# Editing a nanobody against a Runella nucleotidyltransferase domain

The target was a polymerase beta nucleotidyltransferase domain-containing protein from Runella.

Target sequence: MQSLTTIIQYLENSLFFQTYNLEKIGIFGSVAREEDANDLDLLIDGDPSDFKKWIQFKEKIEADLAIKVDIMFEKYADPIILYRAKKDLIYATRH

Starting nanobody, numbered sequentially along the chain: DVQLQASGGGSVQAGGSLRLSCVASQNISNAPLLGWYRQVPGSQRERVALIYRDQIRYAGSVEGRFTISRDNAKNSIYLQMNNLKPEDSAVYYCRAVWTNDYWGQGTQVTVSS

Predicted structure:
Amino acid sequence: MQSLTTIIQYLENSLFFQTYNLEKIGIFGSVAREEDANDLDLLIDGDPSDFKKWIQFKEKIEADLAIKVDIMFEKYADPIILYRAKKDLIYATRH
Amino acid sequence: DVQLQASGGGSVQAGGSLRLSCVASQNISNAPLLGWYRQVPGSQRERVALIYRDQIRYAGSVEGRFTISRDNAKNSIYLQMNNLKPEDSAVYYCRAVWTNDYWGQGTQVTVSS
């Protein structure tokens, strides 16, 4: 299982911010808590209707890190689920 | 090579306070991740507190009672532990991550009822 620090470094050293027009990528859930995790949970400020963009984004990370990626889109998320996610949330940010 | 020296542990009655210190052998201002972890014998090491750049997170079991901080001028990381409980008894390890992952040697905290 990739560590939180490895995942943050991967995201911040990649061209994801430029390629996918992101200022930050939120990590939440078990990975952000540094607990045993089956999935990498990401919080994105983006439009889910751009299906090809986000499939490419997800699949690239899954291939590079060998972990299943789940994406939550901040503007479209259930408010209760979003509130819970934000308690653990750690942002990788664009340099 | 980076060395981290943890100190400040000891024995205290429940409800008491302790302050742990961790001194790094090099400048910590550029370390993206600093943390405190704890371990009881027979269990996995668990995270207690984390500083990632300007973001701070706590384990739910210690939130509101523990405060992590840093003093870049002293190359030091601190954990202020208030309202201590017997379940907080553990060896506490500091951590600093640059390219490599570095751990302190640990300091024992024992909280008696």
């Amino acid at each position: 299982m990739q560590s939180l620090t490895t995942i943050i470094q991967y995201l911040e050293n990649s061209l994801f911010f430029q390629t996918y027009n992101l200022e930050k990528i939120g990590i939440f859930g078990s990975v952000a808590r540094e607990e045993d995790a089956n999935d990498l949970d990401l919080l994105i400020d983006g439009d889910p209707s751009d299906f090809k963009k986000w499939i490419q984004f997800k699949e690239k990370i899954e291939a590079d890190l060998a972990i299943k990626v789940d994406i939550m889109f901040e503007k479209y998320a259930d408010p209760i689920i979003l509130y819970r996610a934000k308690k653990d949330l750690i942002y990788a940010t664009r340099h | 090579d980076v060395q981290l020296q943890a100190s400040g542990g000891g024995s205290v009655q429940a409800g008491g306070s302790l302050r742990l210190s961790c001194v790094a052998s090099q400048n910590i201002s550029n370390a993206p991740l600093l943390g405190w972890y704890r371990q009881v014998p027979g269990s996995q090491r668990e995270r207690v507190a984390l500083i990632y750049r300007d973001q701070i997170r706590y384990a739910g079991s210690v939130e509101g009672r523990f405060t992590i901080s840093r003093d870049n001028a002293k190359n030091s990381i601190y954990l202020q532990m208030n309202n201590l409980k017997p379940e907080d008894s553990a060896v506490y390890y500091c951590r600093a991550v640059w390219t490599n992952d570095y751990w302190g040697q640990g300091t024992q905290v024992t909280v008696s009822s």

All the structures and binding outcomes here were computed, and none was measured in an experiment.

## Mutant 1: Val97 to Arg

In the starting design, which served as the first reference, Val97 in the binder's CDR3 rested against the target's Thr5. Predicted affinity after the edit to Arg was about unchanged, and the reference stayed.

Arg97 still touched Thr5, while the backbone of the neighboring Trp98 lost its hydrogen bond to target Gln9. There seemed to be room for a long side chain, but it made no new contact.

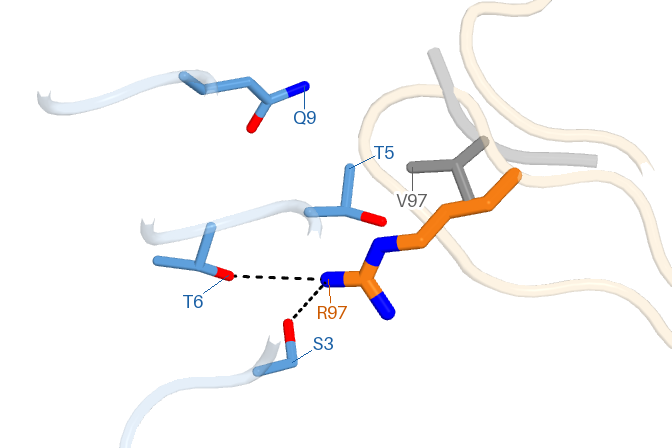
Val97 to Arg, with the old side chain in gray, the new one in orange, and target Ser3, Thr5, Thr6 and Gln9 in blue. Only one of the repeated predictions is pictured each time, with dashes for its possible hydrogen bonds; the description keeps to bonds found in a majority of the models.

## Mutant 2: Gln55 to Val

Gln55 in CDR2 lay against target Ile90 and Tyr91 and hydrogen-bonded to the Tyr91 backbone. When it became Val, predicted binding went down sharply, and the edit was dropped.

No reliable complex emerged. Valine is shorter and has no amide, so it probably could not replace glutamine's hold on this target strand.

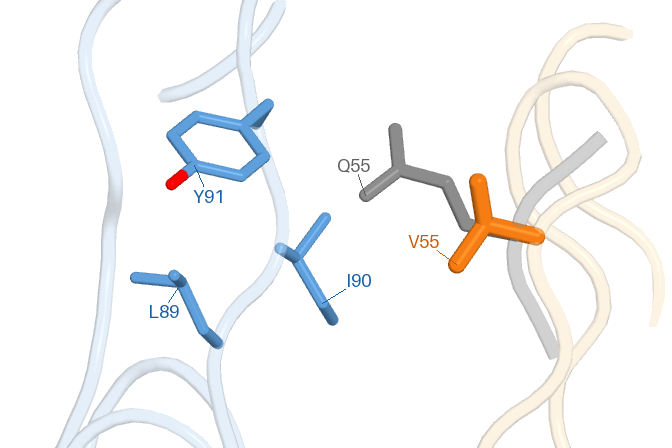
Gln55 to Val, overlaid on the reference pose beside target Leu89, Ile90 and Tyr91.

## Mutant 3: Gln55 to Asn and Val97 to Arg

These edits shortened the binder's link to target Ile90 and Tyr91 and lengthened the residue touching Thr5. Afterward, computed affinity was far lower, and neither was kept.

The binder could not be placed with confidence. Since Arg97 alone had been tolerated, Asn55 was the likelier cause: it keeps the amide, but perhaps falls one carbon short of the target backbone.

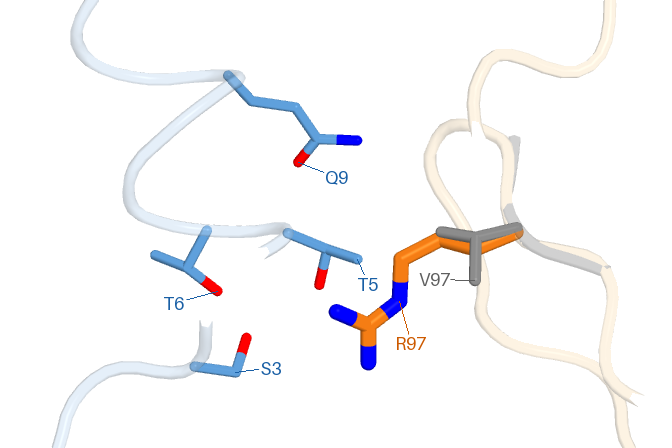
Val97 to Arg, overlaid on the reference pose near target Ser3, Thr5, Thr6 and Gln9.

## Mutant 4: Tyr52 to Val and Arg57 to Glu

In CDR2, Tyr52 touched target Ile8 and Ile90 and hydrogen-bonded to Glu12, while Arg57 bonded to the target's Leu89 backbone and leaned on Ile90. With Val and Glu in their places, the mutant was predicted to be a much poorer binder than the reference and was discarded.

Its position on the target was uncertain. Losing the aromatic ring or reversing the charge could each have been responsible.

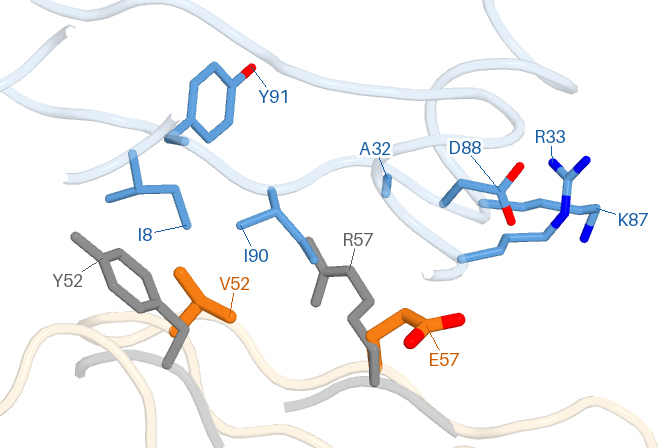
Tyr52 to Val and Arg57 to Glu, with target residues including Ile8, Asp88 and Ile90.

## Mutant 5: Tyr52 to Met and Gln55 to Leu

Binder Tyr52 and Gln55 both touched target Ile90, and they hydrogen-bonded to Glu12 and Tyr91 respectively. Modelled affinity after the edits to Met and Leu was greatly reduced, so the reference held.

There was no trustworthy structure to inspect. Both replacements are hydrophobic, which suggests that greasiness alone could not stand in for the original shapes and polar groups.

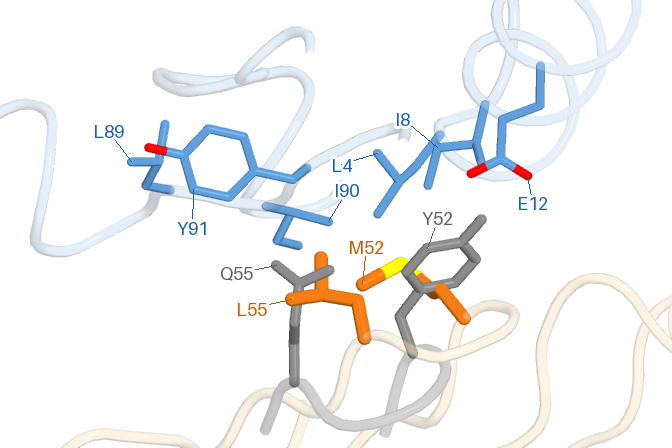
Tyr52 to Met and Gln55 to Leu, with target residues including Ile8, Glu12, Ile90 and Tyr91.

## Mutant 6: Tyr52 to Val and Arg57 to Asp

Val replaced the binder ring that spanned target Ile8 and Ile90, and Asp replaced the arginine bonded to the Leu89 backbone. With both made, expected binding fell steeply, and the pair was set aside.

The pose was unresolved. Like glutamate, aspartate cannot donate arginine's hydrogen bond, although the shared Val52 might equally explain both results.

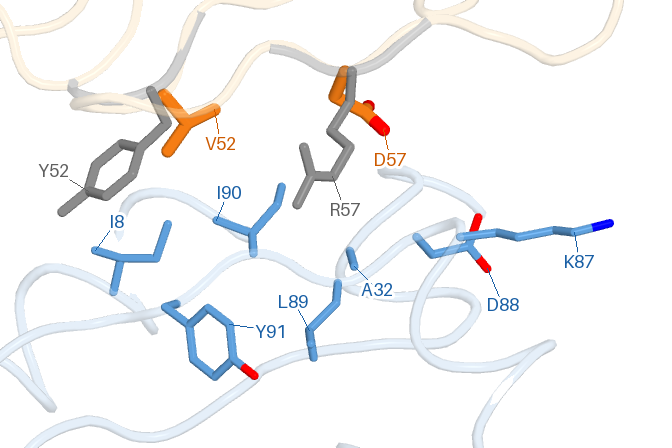
Tyr52 to Val and Arg57 to Asp, overlaid on the reference pose near target Ile8, Asp88, Leu89 and Ile90.

## Mutant 7: Gln55 to Thr

Binder Gln55, the partner of the target's Tyr91 backbone, became the small, polar Thr. After this edit, predicted affinity was much lower, and Gln stayed.

No convincing binding mode appeared. Together with the Val and Asn mutants, this suggested that position 55 needed reach as well as polarity.

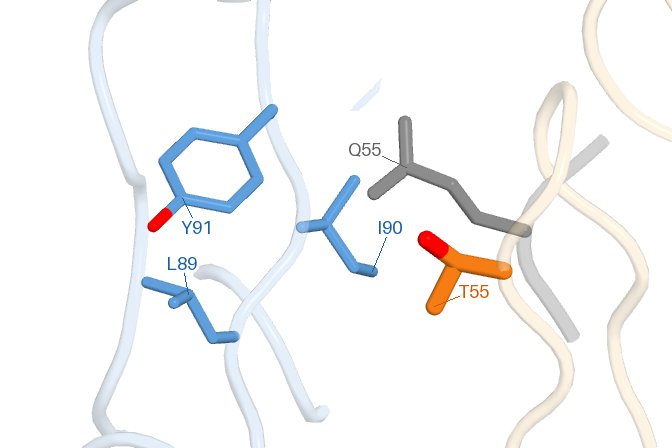
Gln55 to Thr beside target Leu89, Ile90 and Tyr91.

## Mutant 8: Tyr52 to Phe and Arg95 to Asn

One edit removed the binder hydroxyl that bonded to target Glu12, and the other removed a CDR3 arginine that formed a salt bridge with target Glu34. The prediction was for a far poorer binder than the reference, and both were dropped.

The complex could not be modelled reliably. Each edit took a partner away from a target glutamate, and this mutant could not separate their effects.

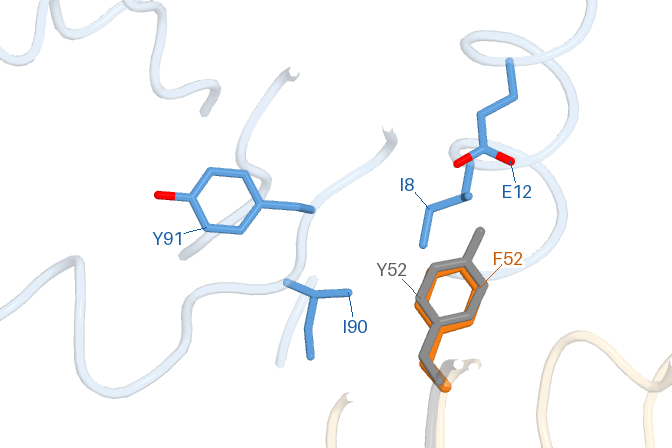
Tyr52 to Phe among target Ile8, Glu12, Ile90 and Tyr91.

## Mutant 9: Val97 to Glu

Binder Val97, which made only a packing contact with target Thr5, became Glu. Computed affinity improved, and this mutant became the reference.

Glu97 kept the packing and added a hydrogen bond to Thr5, though binder Trp98 lost its backbone bond to target Gln9. Thr5 sits near the start of a helix, where negative charge is generally welcome. That may explain why Glu helped where Arg had not.

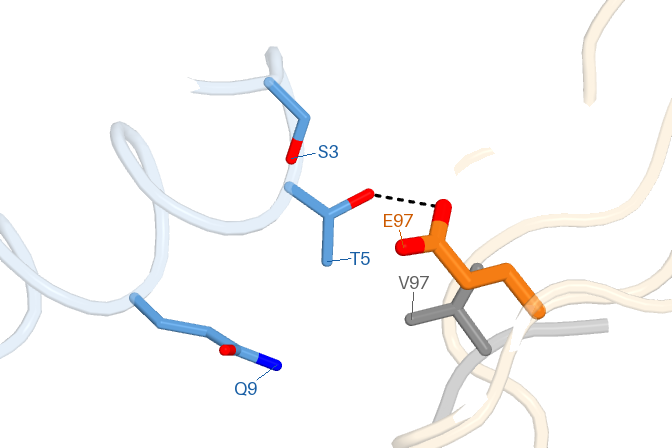
Val97 to Glu near target Ser3, Thr5 and Gln9.

## Mutant 10: Tyr52 to Lys and Arg57 to Lys

In the new reference, binder Tyr52 lay on target Ile8 and Ile90, and Arg57 still held the Leu89 backbone. When both became Lys, predicted binding dropped a long way, and neither edit survived.

No dependable pose was found. A charged amine is probably a poor match for two isoleucines, and lysine also lacks arginine's flat, hydrogen-bonding guanidinium group.

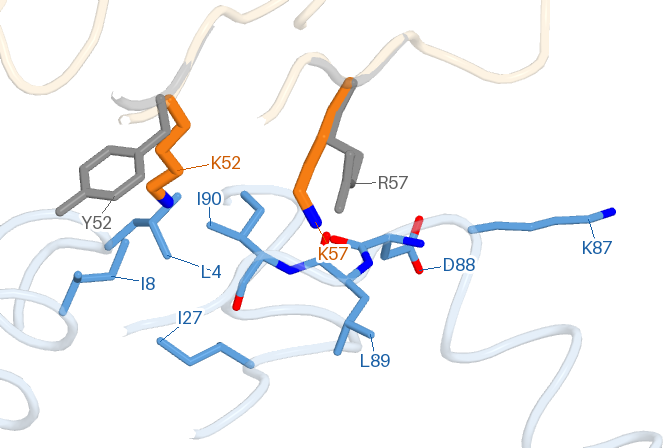
Tyr52 to Lys and Arg57 to Lys, overlaid on the reference pose near target Ile8, Leu89 and Ile90.

## Mutant 11: Pro32 to Ile

Pro32 in CDR1 had no consistent contact with the target. After the edit to Ile, modelled affinity was about the same, so the reference kept Pro.

Binder Ile32 and Leu33 both settled against target Thr5, and binder Arg53 gained a hydrogen bond to target His95. The added contacts brought no clear benefit.

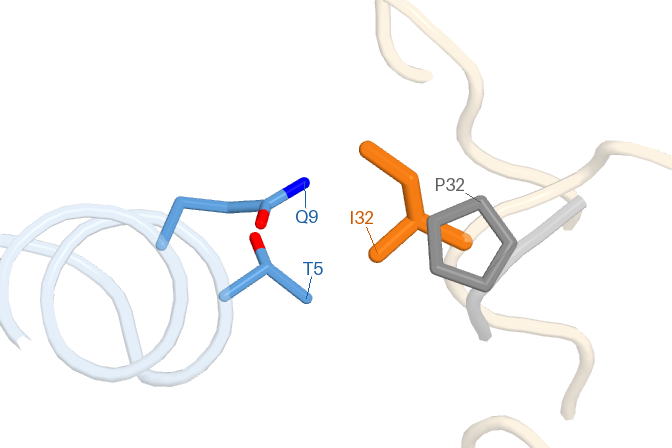
Pro32 to Ile near target Thr5 and Gln9.

## Mutant 12: Arg53 to Tyr and Arg57 to Lys

Arg53 in CDR2 formed a salt bridge with target Glu12, and Arg57 contacted target Leu89 and Ile90. Swapping in Tyr and Lys gave a binder predicted to be poorer than the reference, and it was not kept.

Its placement was doubtful. The cost could have come from the missing charge at 53, the altered hydrogen-bonding geometry at 57, or both.

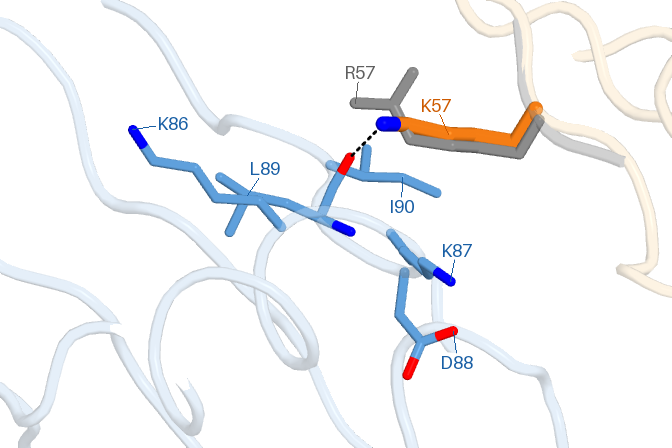
Arg57 to Lys beside the target stretch from Lys86 to Ile90.

## Mutant 13: Arg53 to Lys

Binder Arg53, paired with target Glu12, became Lys. Expected affinity was essentially unchanged, and the reference retained Arg.

Lys53 formed the same salt bridge, so either positive side chain appeared to serve here.

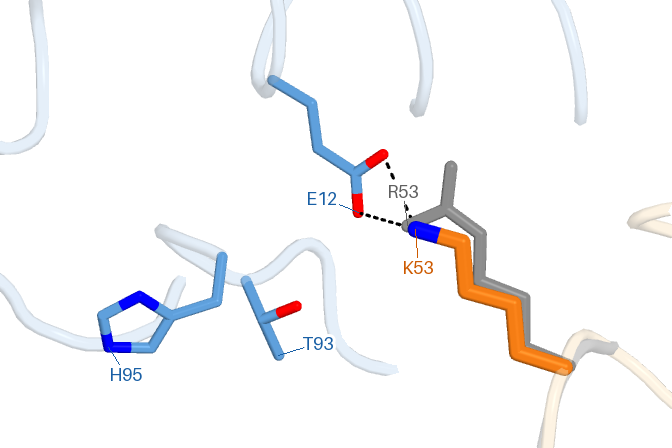
Arg53 to Lys near target Glu12, Thr93 and His95.

## Mutant 14: Tyr52 to Phe

Binder Tyr52 sat against target Ile8 and Ile90. When Phe alone was introduced, predicted binding stayed roughly level, and Tyr remained in the reference.

Phe52 touched both isoleucines, suggesting that the ring mattered more than the hydroxyl. That pointed toward Arg95 to Asn as the trouble in mutant 8, although the reference had changed since then.

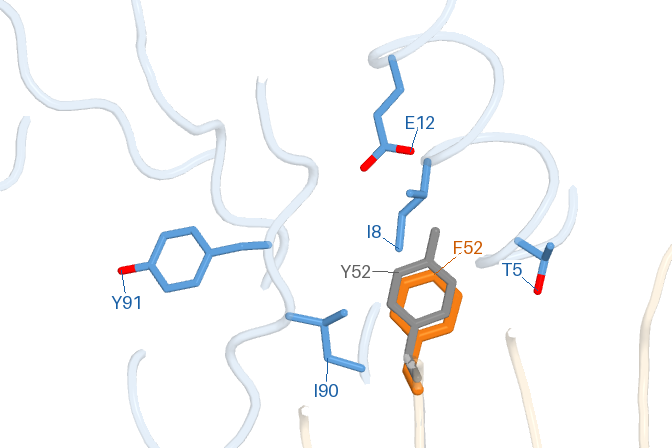
Tyr52 to Phe with target Thr5, Ile8, Glu12, Ile90 and Tyr91.

## Mutant 15: Ser29 to Pro and Leu33 to Val

In CDR1, Ser29 made no lasting target contact, and Leu33 only grazed target Thr5. After the edits to Pro and Val, computed affinity was much higher, and both entered the reference.

Val33 packed against Thr5, while Pro29 still had no regular partner. Binder Glu97 gained a hydrogen bond to target Ser3 and Trp98 regained its backbone bond to Gln9, though Tyr52 lost touch with Ile90. Proline may have stiffened the loop, or the smaller valine may have let the target helix sit closer. Neither was tested alone.

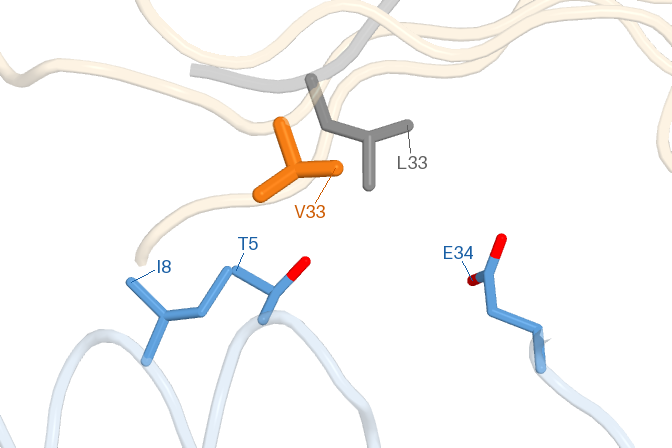
Leu33 to Val with target Thr5, Ile8 and Glu34.

## Mutant 16: Leu50 to Lys and Arg57 to Tyr

Leu50 in CDR2 brushed target Leu4, Glu34 and Ile90, while Arg57 bonded to the Leu89 backbone. With Lys and Tyr there, the design was predicted to bind far more weakly than the reference and was discarded.

No clear pose resulted. Lys50 may have put a charge into a largely hydrophobic spot, and Tyr57 may have been unable to reproduce the backbone bond.

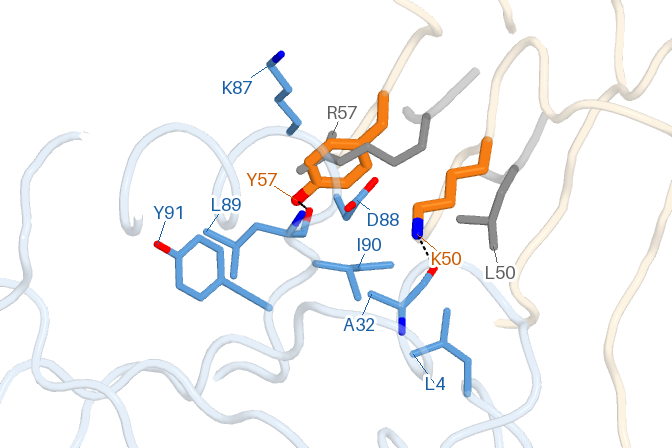
Leu50 to Lys and Arg57 to Tyr, with target residues including Leu4, Leu89 and Ile90.

## Mutant 17: Val33 to Ala and Glu97 to Arg

Binder Val33 and Glu97 both touched target Thr5, and Glu97 hydrogen-bonded to Ser3 and Thr5. Modelled affinity after the edits to Ala and Arg was sharply reduced, leaving the reference in place.

Ala33 hardly reached Thr5, whereas Arg97 bonded to target Ser3, Thr5 and Thr6. Lost packing at 33, or a positive charge at the start of the helix, may have outweighed those bonds.

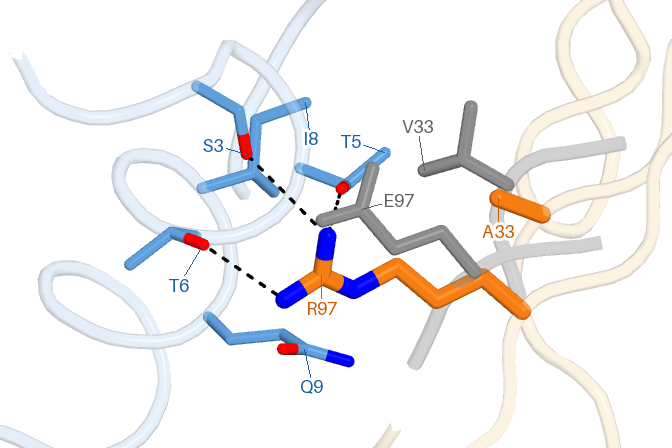
Val33 to Ala and Glu97 to Arg near target Ser3, Thr5, Thr6, Ile8 and Gln9.

## Mutant 18: Pro32 to Phe and Asn100 to Gly

Neither Pro32 in CDR1 nor Asn100 in CDR3 touched the target consistently. When they became Phe and Gly, predicted binding went up, and this mutant became the reference.

The new residues made no firm contacts either, but binder Trp98 now lay against target Thr5, Ile8 and Gln9. Meanwhile, binder Arg53 lost its salt bridge to Glu12, and Glu97 its bond to Ser3. One or both edits may have reshaped the loops so that the tryptophan could cover the helix.

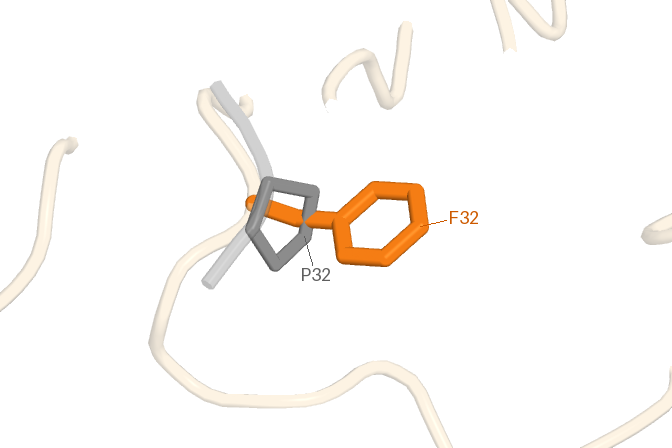
Pro32 to Phe, with no target residue near enough to be drawn.

## Mutant 19: Tyr52 to Phe and Arg95 to Thr

Binder Tyr52 now touched target Ile8 and hydrogen-bonded to Glu12, and Arg95 still paired with Glu34. After the edits to Phe and Thr, expected affinity was far lower, and both were rejected.

Phe52 lay on Ile8 and Ile90, but Thr95 found no stable partner. Binder Phe32 and Val33 gained contacts around target Leu4 and Thr5, while Glu97 let go of Thr5 and Trp98 of Ile8. Because Phe52 alone had been tolerated in an earlier reference, the lost salt bridge was the likelier cause.

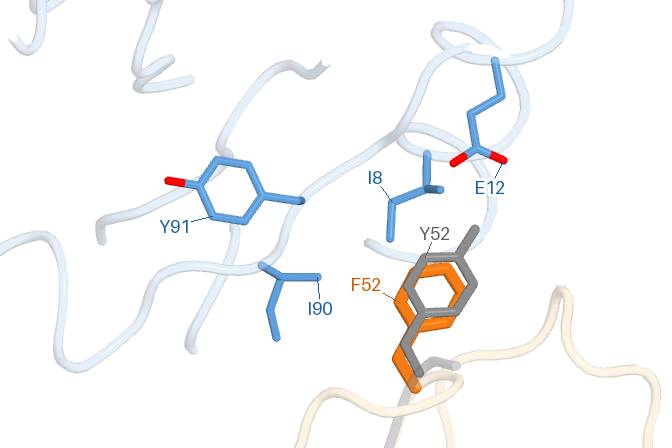
Tyr52 to Phe beside target Ile8, Glu12, Ile90 and Tyr91.

## What this target wants from a binder

The best design was mutant 18, predicted to bind far better than the start, with a confidently modelled interface. It carried Ser29 to Pro, Pro32 to Phe, Leu33 to Val, Val97 to Glu and Asn100 to Gly.

Final sequence: DVQLQASGGGSVQAGGSLRLSCVASQNIPNAFVLGWYRQVPGSQRERVALIYRDQIRYAGSVEGRFTISRDNAKNSIYLQMNNLKPEDSAVYYCRAEWTGDYWGQGTQVTVSS

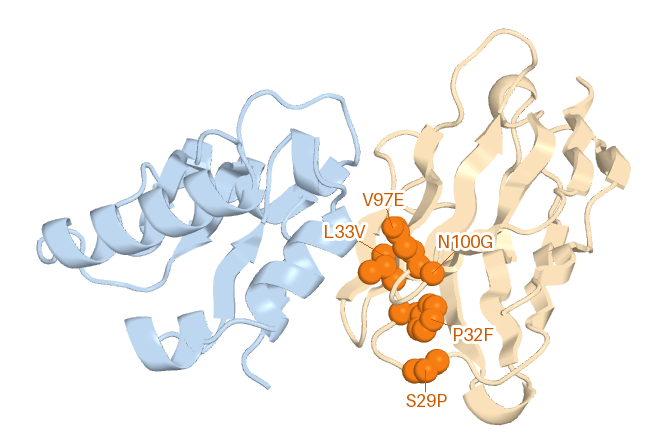
The final complex, with the target in pale blue, the binder in pale orange, and side chains that differ from the start as orange spheres.

Along the target's Leu89 to Tyr91 stretch, the predictions favored long polar side chains that reach the backbone: binder Gln55 and Arg57, though the latter was never edited alone. They also favored an aromatic ring at binder position 52 against target Ile8, and Arg95 opposite target Glu34. Framework residues Tyr37 and Arg47 engaged that glutamate too, but were never varied.

The predicted gains came with changed contacts on the target's first helix. There the models favored a compact hydrophobic Val33 and an acidic Glu97 at Thr5, with Trp98 lying across the helix. Pro29, Phe32 and Gly100 arrived in paired edits and may have helped through loop shape.

The predictions argued against shortening binder Gln55, and against combinations that removed the ring at 52, replaced Arg57 or took the charge from 95. Extra contacts alone were no guarantee of better predicted binding.